# Reading a nanobody interface on a universal stress protein

The target is a universal stress protein from Nitrosopumilaceae: MGKILVPIDGSPNSVRGLEKAIELARKTDSSITLLHVAMLPPIHVVGHPLDKVKRSLAKKAHKFIKDAEDRCINENIQSTTKLIYGSDPPYDIEQFARKYKHDMIVIGAKGKSTLKRLFLGSVSNYLVQTTKTPVTVIK

The starting binder is a nanobody (VHH) of 117 residues: QLQLVESGGGLVQAGGSLRLSCTASGSVVEMGWFRQGPGKEREFVASITVRKGKTYYVDSVKGRFTISRDNAKNTLYLQMNSLKSEDTAVYYCAAHAGDFMDQDMHWGKGTRVTVSS

This is the structural model for those sequences.
């Protein structure tokens, strides 16, 4: 029984990633960790107070996190949800997967960055190039 | 436990140059410089992202200051040229840690820059 890490951001690509992760979890009797990395403002944007920014980011993420949780529940997949606050989501995802020893990362090809390109989005491209954790990219 | 140690401050004549350094004890994803002049609030000066190397500057230092990093040494630099009396301040290194469990901005103790006329 394995642990599949599924980064989510509410985009259609992240929903497709979750759908495939649920299929994989069922076939492999695996659990899913739903991970959202809420992006903290960069240093040059003087952010005060951080607590207020974190609350706003959590509020914006609430709906799509709940939807992802409900999807796992409705499909009888064991899931755990993690919201973390980070400054570099591709790096944060890689570090999280390694620290908690996930067996696989399943991620949509593109996130909320909706560039119409013929290549991977920045997160999936980073993960494919850098992590030793198996990565399944869903187009 | 991320620690930031600045160096390179000092007394310099107007028009002169200084190079500030800041070494981080652990993984960082963004670093920058802030400064606090006498009787003023701490203000942003410059920053750089570690992975992509993207730089940002406050308008008052553009063309005079250059931020850079040596990734192998985990060290941030600020090259300050054409210094003016209004650049007199304590300069603080700031960073976001690379550990997602550490979400606070980290600060060094500061290094003083005094620009004499």

The site spans two regions of the target. One is a stretch of loop and helix from Leu40 to Lys54. The other runs from a strand (Lys82 to Gly86) through a loop into a helix (Tyr91 to Tyr100).

All effects on binding described here, like the structures behind them, come from a structure prediction model and not from experiments. Residues are numbered sequentially along each chain, not by an antibody scheme. Each round edits the baseline, the best design so far.

## The nanobody's binding loops and their supports

Q: Round 1 makes Met101→Phe in CDR3, the nanobody's third binding loop. What does a rigid ring do in place of a flexible chain?

A: The variant ranks lower. Neither it nor the starting design is placed reliably on the target, so contacts cannot explain the drop.

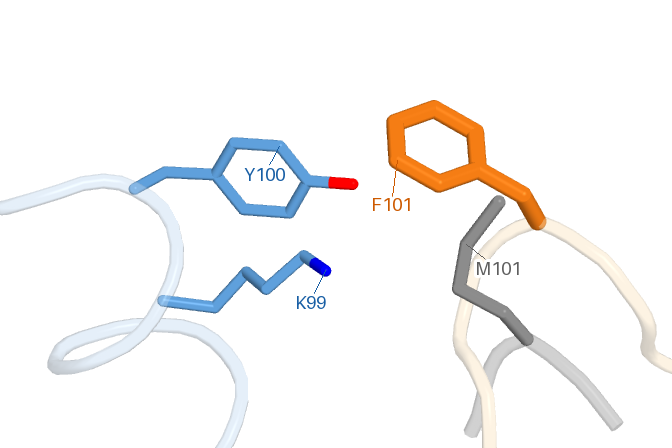
Met101→Phe is shown with target Lys99 and Tyr100, with the old side chain gray, the new one orange and target residues blue. Dashes in these pictures mark polar contacts in a single prediction; the text counts only contacts that most of the models share.

Q: Round 2 tries Ser47→Leu/Phe100→Trp, at the start of CDR2 and within CDR3. How do larger hydrophobic side chains fare?

A: They give a poorer predicted binder. Its placement remains uncertain, and neither edit can be singled out.

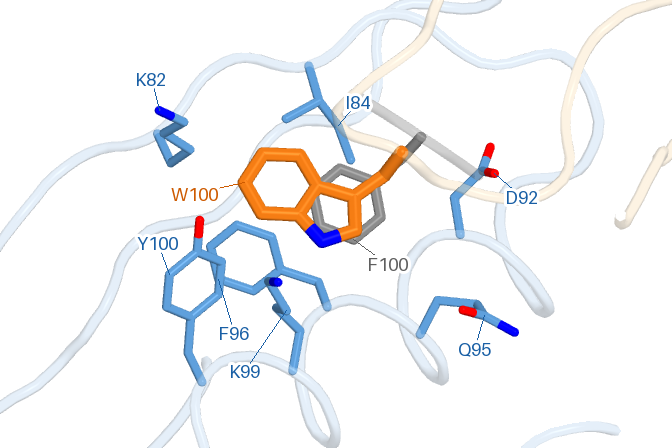
Phe100→Trp is shown with target residues including Ile84, Gln95, Phe96 and Tyr100.

Q: In round 3, Gly32→Ile/Tyr56→Gly adds a branched side chain just past CDR1 and removes a ring beside CDR2. What follows?

A: The pair is computed to be unfavorable. Adding or removing glycine changes backbone freedom, but there is no dependable complex in which to trace a cause.

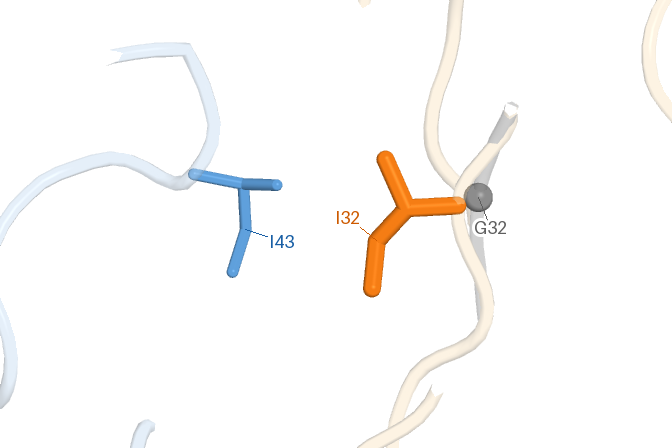
Gly32→Ile is shown with target Ile43, with the old binder laid onto the new pose.

Q: What happens in round 4, when Glu30→Trp/Ser47→Tyr puts aromatic rings in CDR1 and at the start of CDR2?

A: The design ranks lower. It loses a negative charge and gains bulk, still without a trustworthy position on the target.

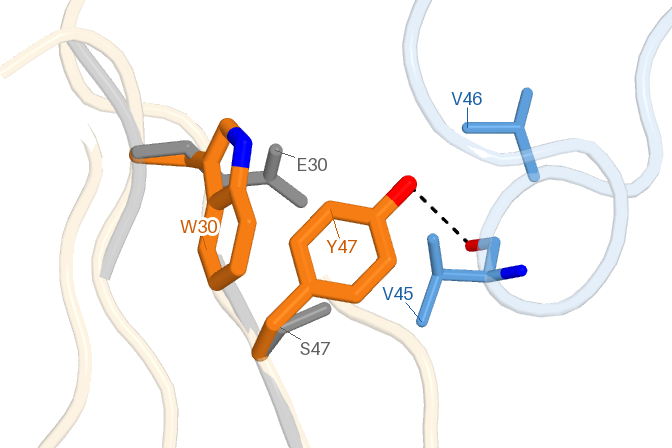
Glu30→Trp/Ser47→Tyr is shown with target Val45 and Val46, with the old binder superposed on the new pose.

Q: Round 5, Glu30→Val/Ala94→Glu, removes an acid from CDR1 and adds one at the base of CDR3. Does moving the charge matter?

A: The result is a poorer predicted binder. How it meets the target is unresolved, so the reason stays open.

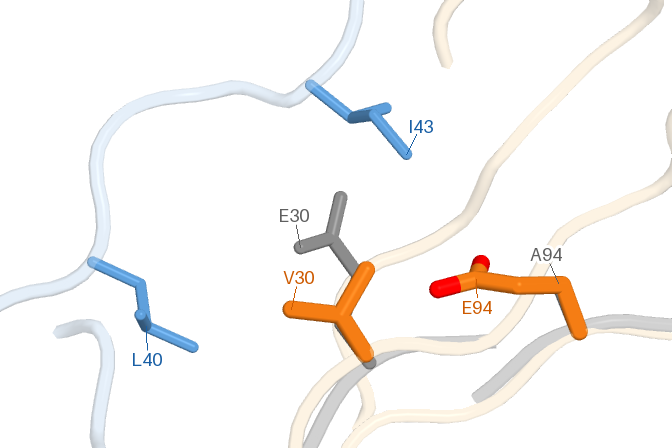
Glu30→Val/Ala94→Glu is shown with target Leu40 and Ile43, with the old binder laid onto the new pose.

Q: Round 6 removes a CDR3 side chain with Gln103→Gly. Where does that leave the design?

A: It ranks about level, and the edit is not kept. The variant can be placed on the target, with Gly103 just grazing target Leu40, Leu50, Lys54 and Tyr85, but that brings no clear advantage.

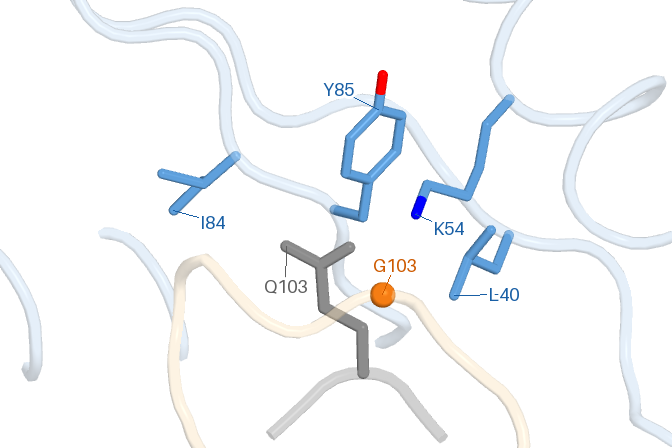
Gln103→Gly is shown with target Leu40, Lys54, Ile84 and Tyr85.

Q: Round 7 makes the CDR2 region less polar through Arg51→Phe/Tyr56→Phe. What is the effect?

A: The change is computed to be unfavorable. A positive charge and a hydroxyl go together, and the docking is too uncertain to show whether either is missed.

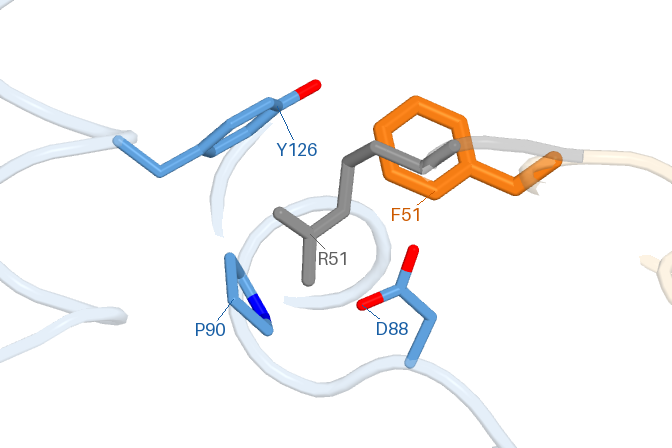
Arg51→Phe is shown with target Asp88, Pro90 and Tyr126.

Q: In round 8, His96→Trp enlarges a ring near the start of CDR3. How does it compare?

A: The ranking is essentially unchanged, so histidine stays. Neither ring gives a well-defined complex.

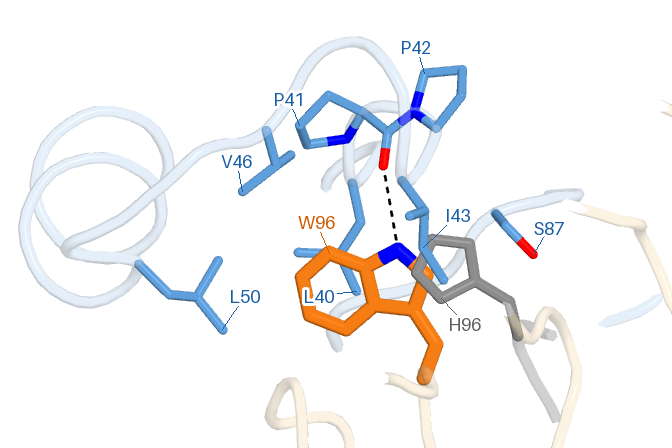
His96→Trp is shown with target residues including Leu40, Pro41, Ile43 and Leu50.

Q: Round 9 makes the nanobody more negative with Gly32→Asp/Arg51→Ser. How does that fare?

A: It ranks lower, again with no reliable contacts to interpret. The starting design is still the baseline.

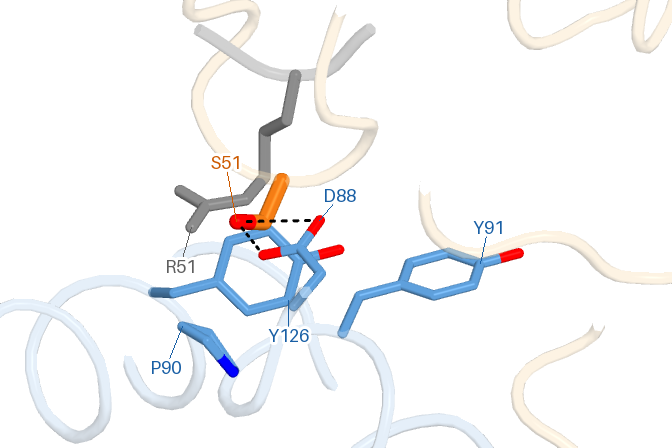
Arg51→Ser is shown with target Asp88, Pro90, Tyr91 and Tyr126.

## The target strand around Tyr85 and its neighboring helix

Q: Round 10 tries Val29→Arg/Met101→Phe, joining a positive charge in CDR1 to the edit from round 1. What do they do together?

A: They make a far better predicted binder, which becomes the baseline. The nanobody now has a defined position. Its Arg29 forms a salt bridge with target Asp92 and a hydrogen bond to the backbone of target Tyr85, while its Phe101 rests against target Ile84.

Phe101 alone ranks lower than the start, so adding Arg29 makes the difference in this background. Arginine's long, charged side chain plausibly anchors the loop through polar partners that valine cannot use. Whether Phe101 helps once Arg29 is present is untested.

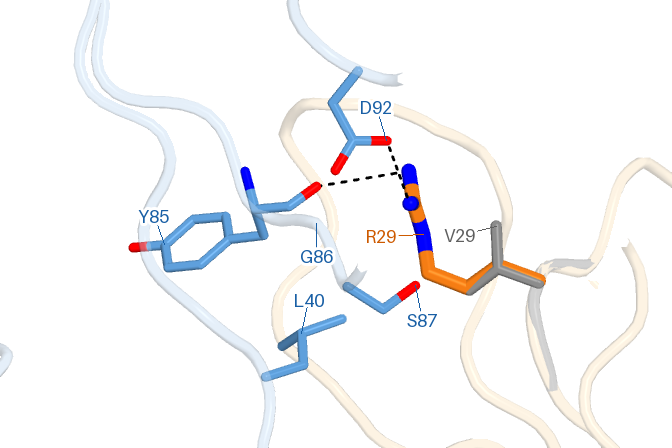
Val29→Arg is shown with target Tyr85, Gly86, Ser87 and Asp92, with the old binder superposed on the new pose.

Q: Round 11, Arg29→Ser/Asp102→Lys, shortens the CDR1 side chain and reverses a charge in CDR3. What results?

A: The variant ranks far lower and is dropped. Ser29 hydrogen bonds to target Ser87, but arginine's links to Asp92 and Tyr85 are gone. Binder Asp102 only brushes Tyr85, and Lys102 finds no lasting partner.

Elsewhere, binder His96 and Phe100 lose their hydrogen bonds to the backbones of target Pro41 and Tyr85, respectively. New packing by binder Phe100 and Phe101 against the target helix does not make up for this. Losing Arg29 is a likely cause, though the charge reversal may contribute.

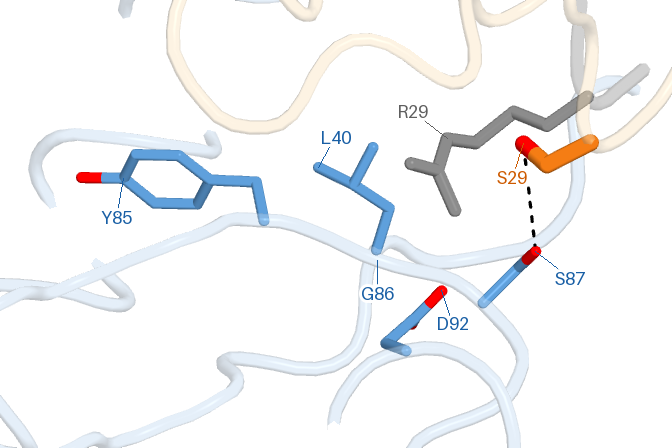
Arg29→Ser is shown with target Tyr85, Gly86, Ser87 and Asp92.

Q: Round 12 swaps one hydrophobic CDR3 residue for another, Phe100→Leu. How does the design respond?

A: It becomes a much poorer predicted binder, so Phe100 stays. In the baseline, this ring lies among target Ile84, Gln95, Phe96 and Tyr100, and its backbone hydrogen bonds to that of target Tyr85. With leucine, the nanobody can no longer be placed reliably. A broad, flat ring probably fills the space between strand and helix in a way that a smaller, branched chain cannot.

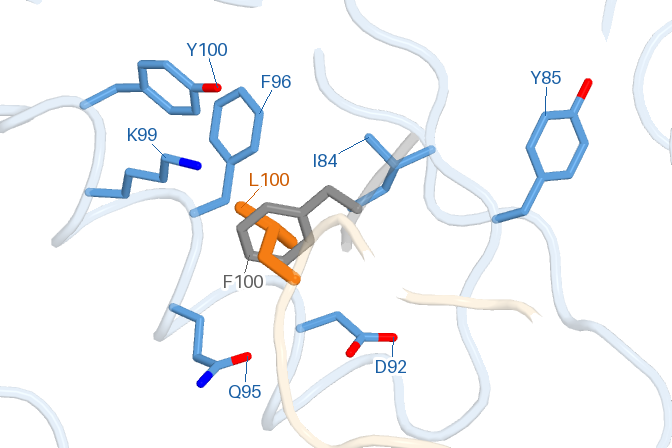
Phe100→Leu is shown with target residues including Ile84, Tyr85, Gln95, Phe96 and Tyr100.

## The target surface from Leu40 to Lys54

Q: Round 13 applies Gln103→Gly, the edit from round 6, to the baseline carrying Arg29 and Phe101. What does it do here?

A: It ranks higher and joins the baseline. Gln103 lies against target Tyr85, whereas Gly103 only skims Leu40, Leu50, Lys54 and Tyr85. Reduced contact does not explain a gain, but glycine may relieve crowding or let the loop bend more easily. The contrast with round 6 shows that an edit's value can depend on the rest of the binder.

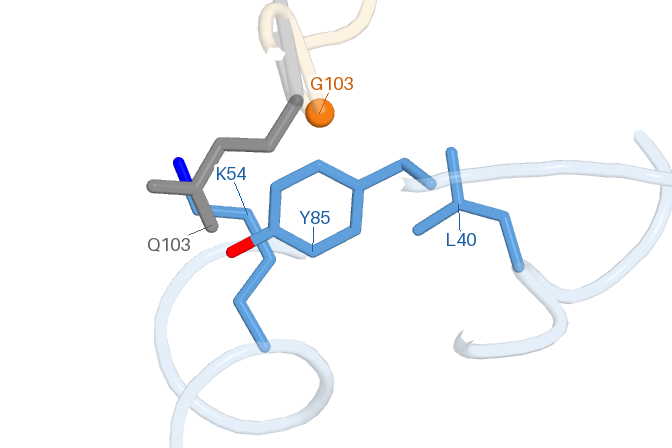
Gln103→Gly is shown with target Leu40, Lys54 and Tyr85.

Q: Round 14 puts branched hydrophobic residues into CDR3 with Gly103→Val/Met105→Ile. Which way does the ranking go?

A: It goes lower, and the baseline stands. Val103 presses against target Leu40, Lys54 and Tyr85, and Ile105 adds target Val46 to methionine's contact with Leu50. However, binder Phe44 and Ser47 lose touch with target Ile43, and binder Lys52 loses its salt bridge to target Asp88. The extra local packing may shift the nanobody at the expense of contacts farther away.

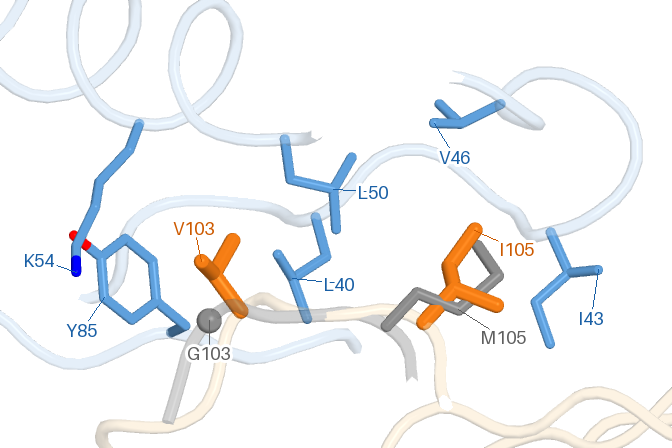
Gly103→Val/Met105→Ile is shown with target Leu40, Val46, Leu50, Lys54 and Tyr85.

Q: In round 15, Glu30→Tyr/Tyr56→Glu exchanges an acid and a ring between CDR1 and the flank of CDR2. What comes of the swap?

A: It is computed to be strongly unfavorable and is not kept. Glu30 lies against target Pro42 and Ile43 and hydrogen bonds to the Ile43 backbone, while Tyr30 retains only the Ile43 packing. Binder position 56 meets target His44 either way. Binder Phe44 also parts from Ile43, and Lys52 from Asp88. The lost polar links may explain the fall, but the edits are not tested separately.

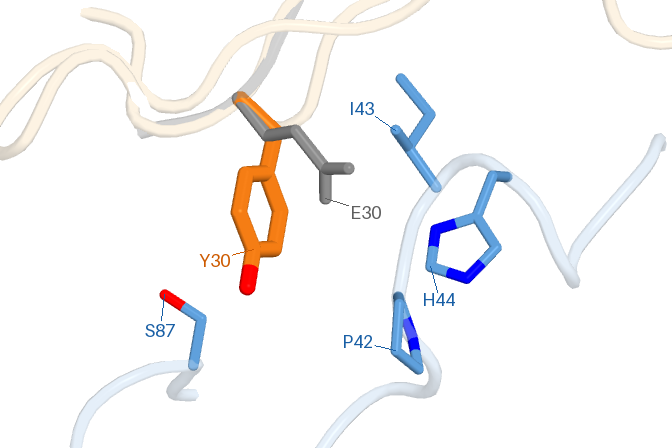
Glu30→Tyr is shown with target Pro42, Ile43, His44 and Ser87.

Q: Round 16, Tyr56→Thr/Gly103→Glu, replaces the ring beside CDR2 and places an acid near target Lys54. How does this pair do?

A: The design ranks far lower, leaving the baseline unchanged. Thr56 still meets target His44. Glu103 lies against target Lys54 and Tyr85 and hydrogen bonds to Lys54 through its backbone, but forms no salt bridge. Meanwhile, binder Arg29 loses its salt bridge to target Asp92. As in round 14, a side chain at 103 may disturb distant contacts, although the accompanying edit could also be responsible.

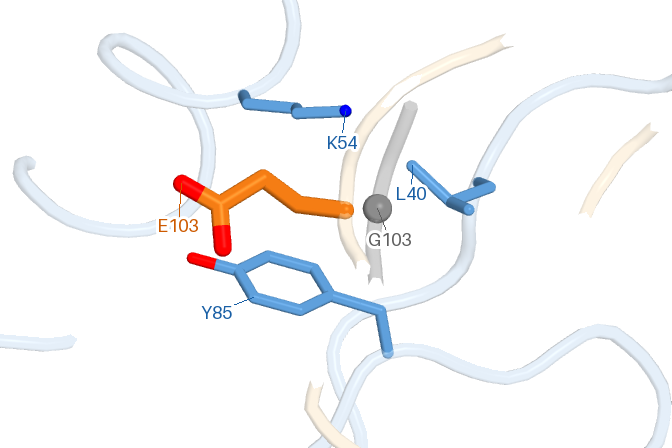
Gly103→Glu is shown with target Leu40, Lys54 and Tyr85.

## The start of CDR3

Q: Round 17 makes His96→Tyr/Gly98→Phe, changing one CDR3 ring and adding another. What is the outcome?

A: The variant is a better predicted binder, and both edits are kept. Tyr96 preserves histidine's packing against target Leu40 and Ile43, reaches Leu50, and hydrogen bonds to the Pro41 backbone. Where Gly98 has no persistent contact, Phe98 lies against target Tyr91 and Gln95. Binder Arg29 also gains a hydrogen bond to target Ser87. The rings appear to cover available surface on both sides of the site, though neither can be credited alone.

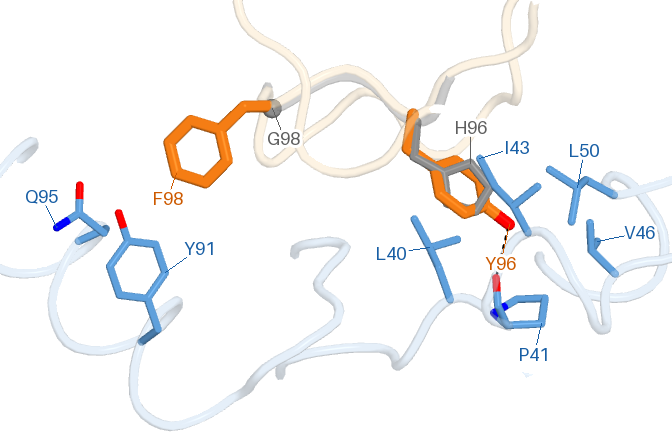
His96→Tyr/Gly98→Phe is shown with target residues including Leu40, Pro41, Leu50, Tyr91 and Gln95.

## The whole interface

The best design comes from round 17. It carries Val29→Arg/His96→Tyr/Gly98→Phe/Met101→Phe/Gln103→Gly, ranks far higher than the start, and has a confidently predicted interface.

Its sequence is: QLQLVESGGGLVQAGGSLRLSCTASGSVREMGWFRQGPGKEREFVASITVRKGKTYYVDSVKGRFTISRDNAKNTLYLQMNSLKSEDTAVYYCAAYAFDFFDGDMHWGKGTRVTVSS

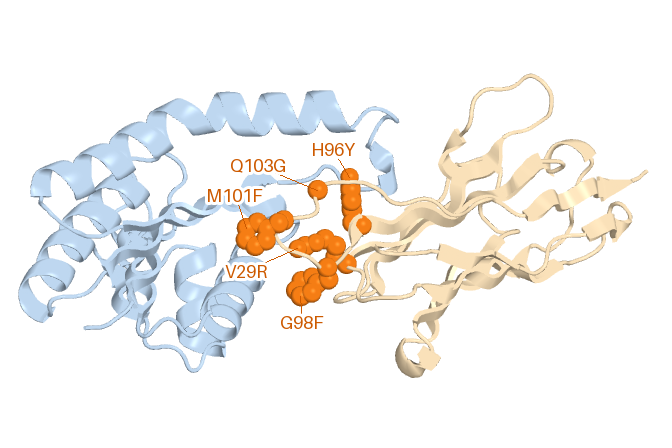
The final complex is shown with the target pale blue, the binder pale orange and the side chains that differ from the start as orange spheres.

The predictions most clearly favor arginine at binder position 29, linking target Asp92 with the Tyr85 backbone, and phenylalanine at 100, seated between strand and helix. With these in place, they favor glycine at 103 and the aromatic pair Tyr96 and Phe98. Binder Phe101 covers target Ile84, though its own benefit is unproven.

Around this core, the favored design surrounds target Ile43 with binder Phe34, Phe44, Ser47 and Met105, while Glu30 bonds to its backbone and Tyr56 meets target His44. Charges pair up too: binder Arg51 and Lys52 with target Asp88, and binder Asp104 with target Lys54, despite the like charge of target Asp51 nearby.

The predictions disfavor leucine at 100 and, within paired edits, replacing Arg29, Glu30, Arg51 or Tyr56, or putting valine or glutamate at 103. They favor added packing where it leaves the existing salt bridges and backbone hydrogen bonds intact.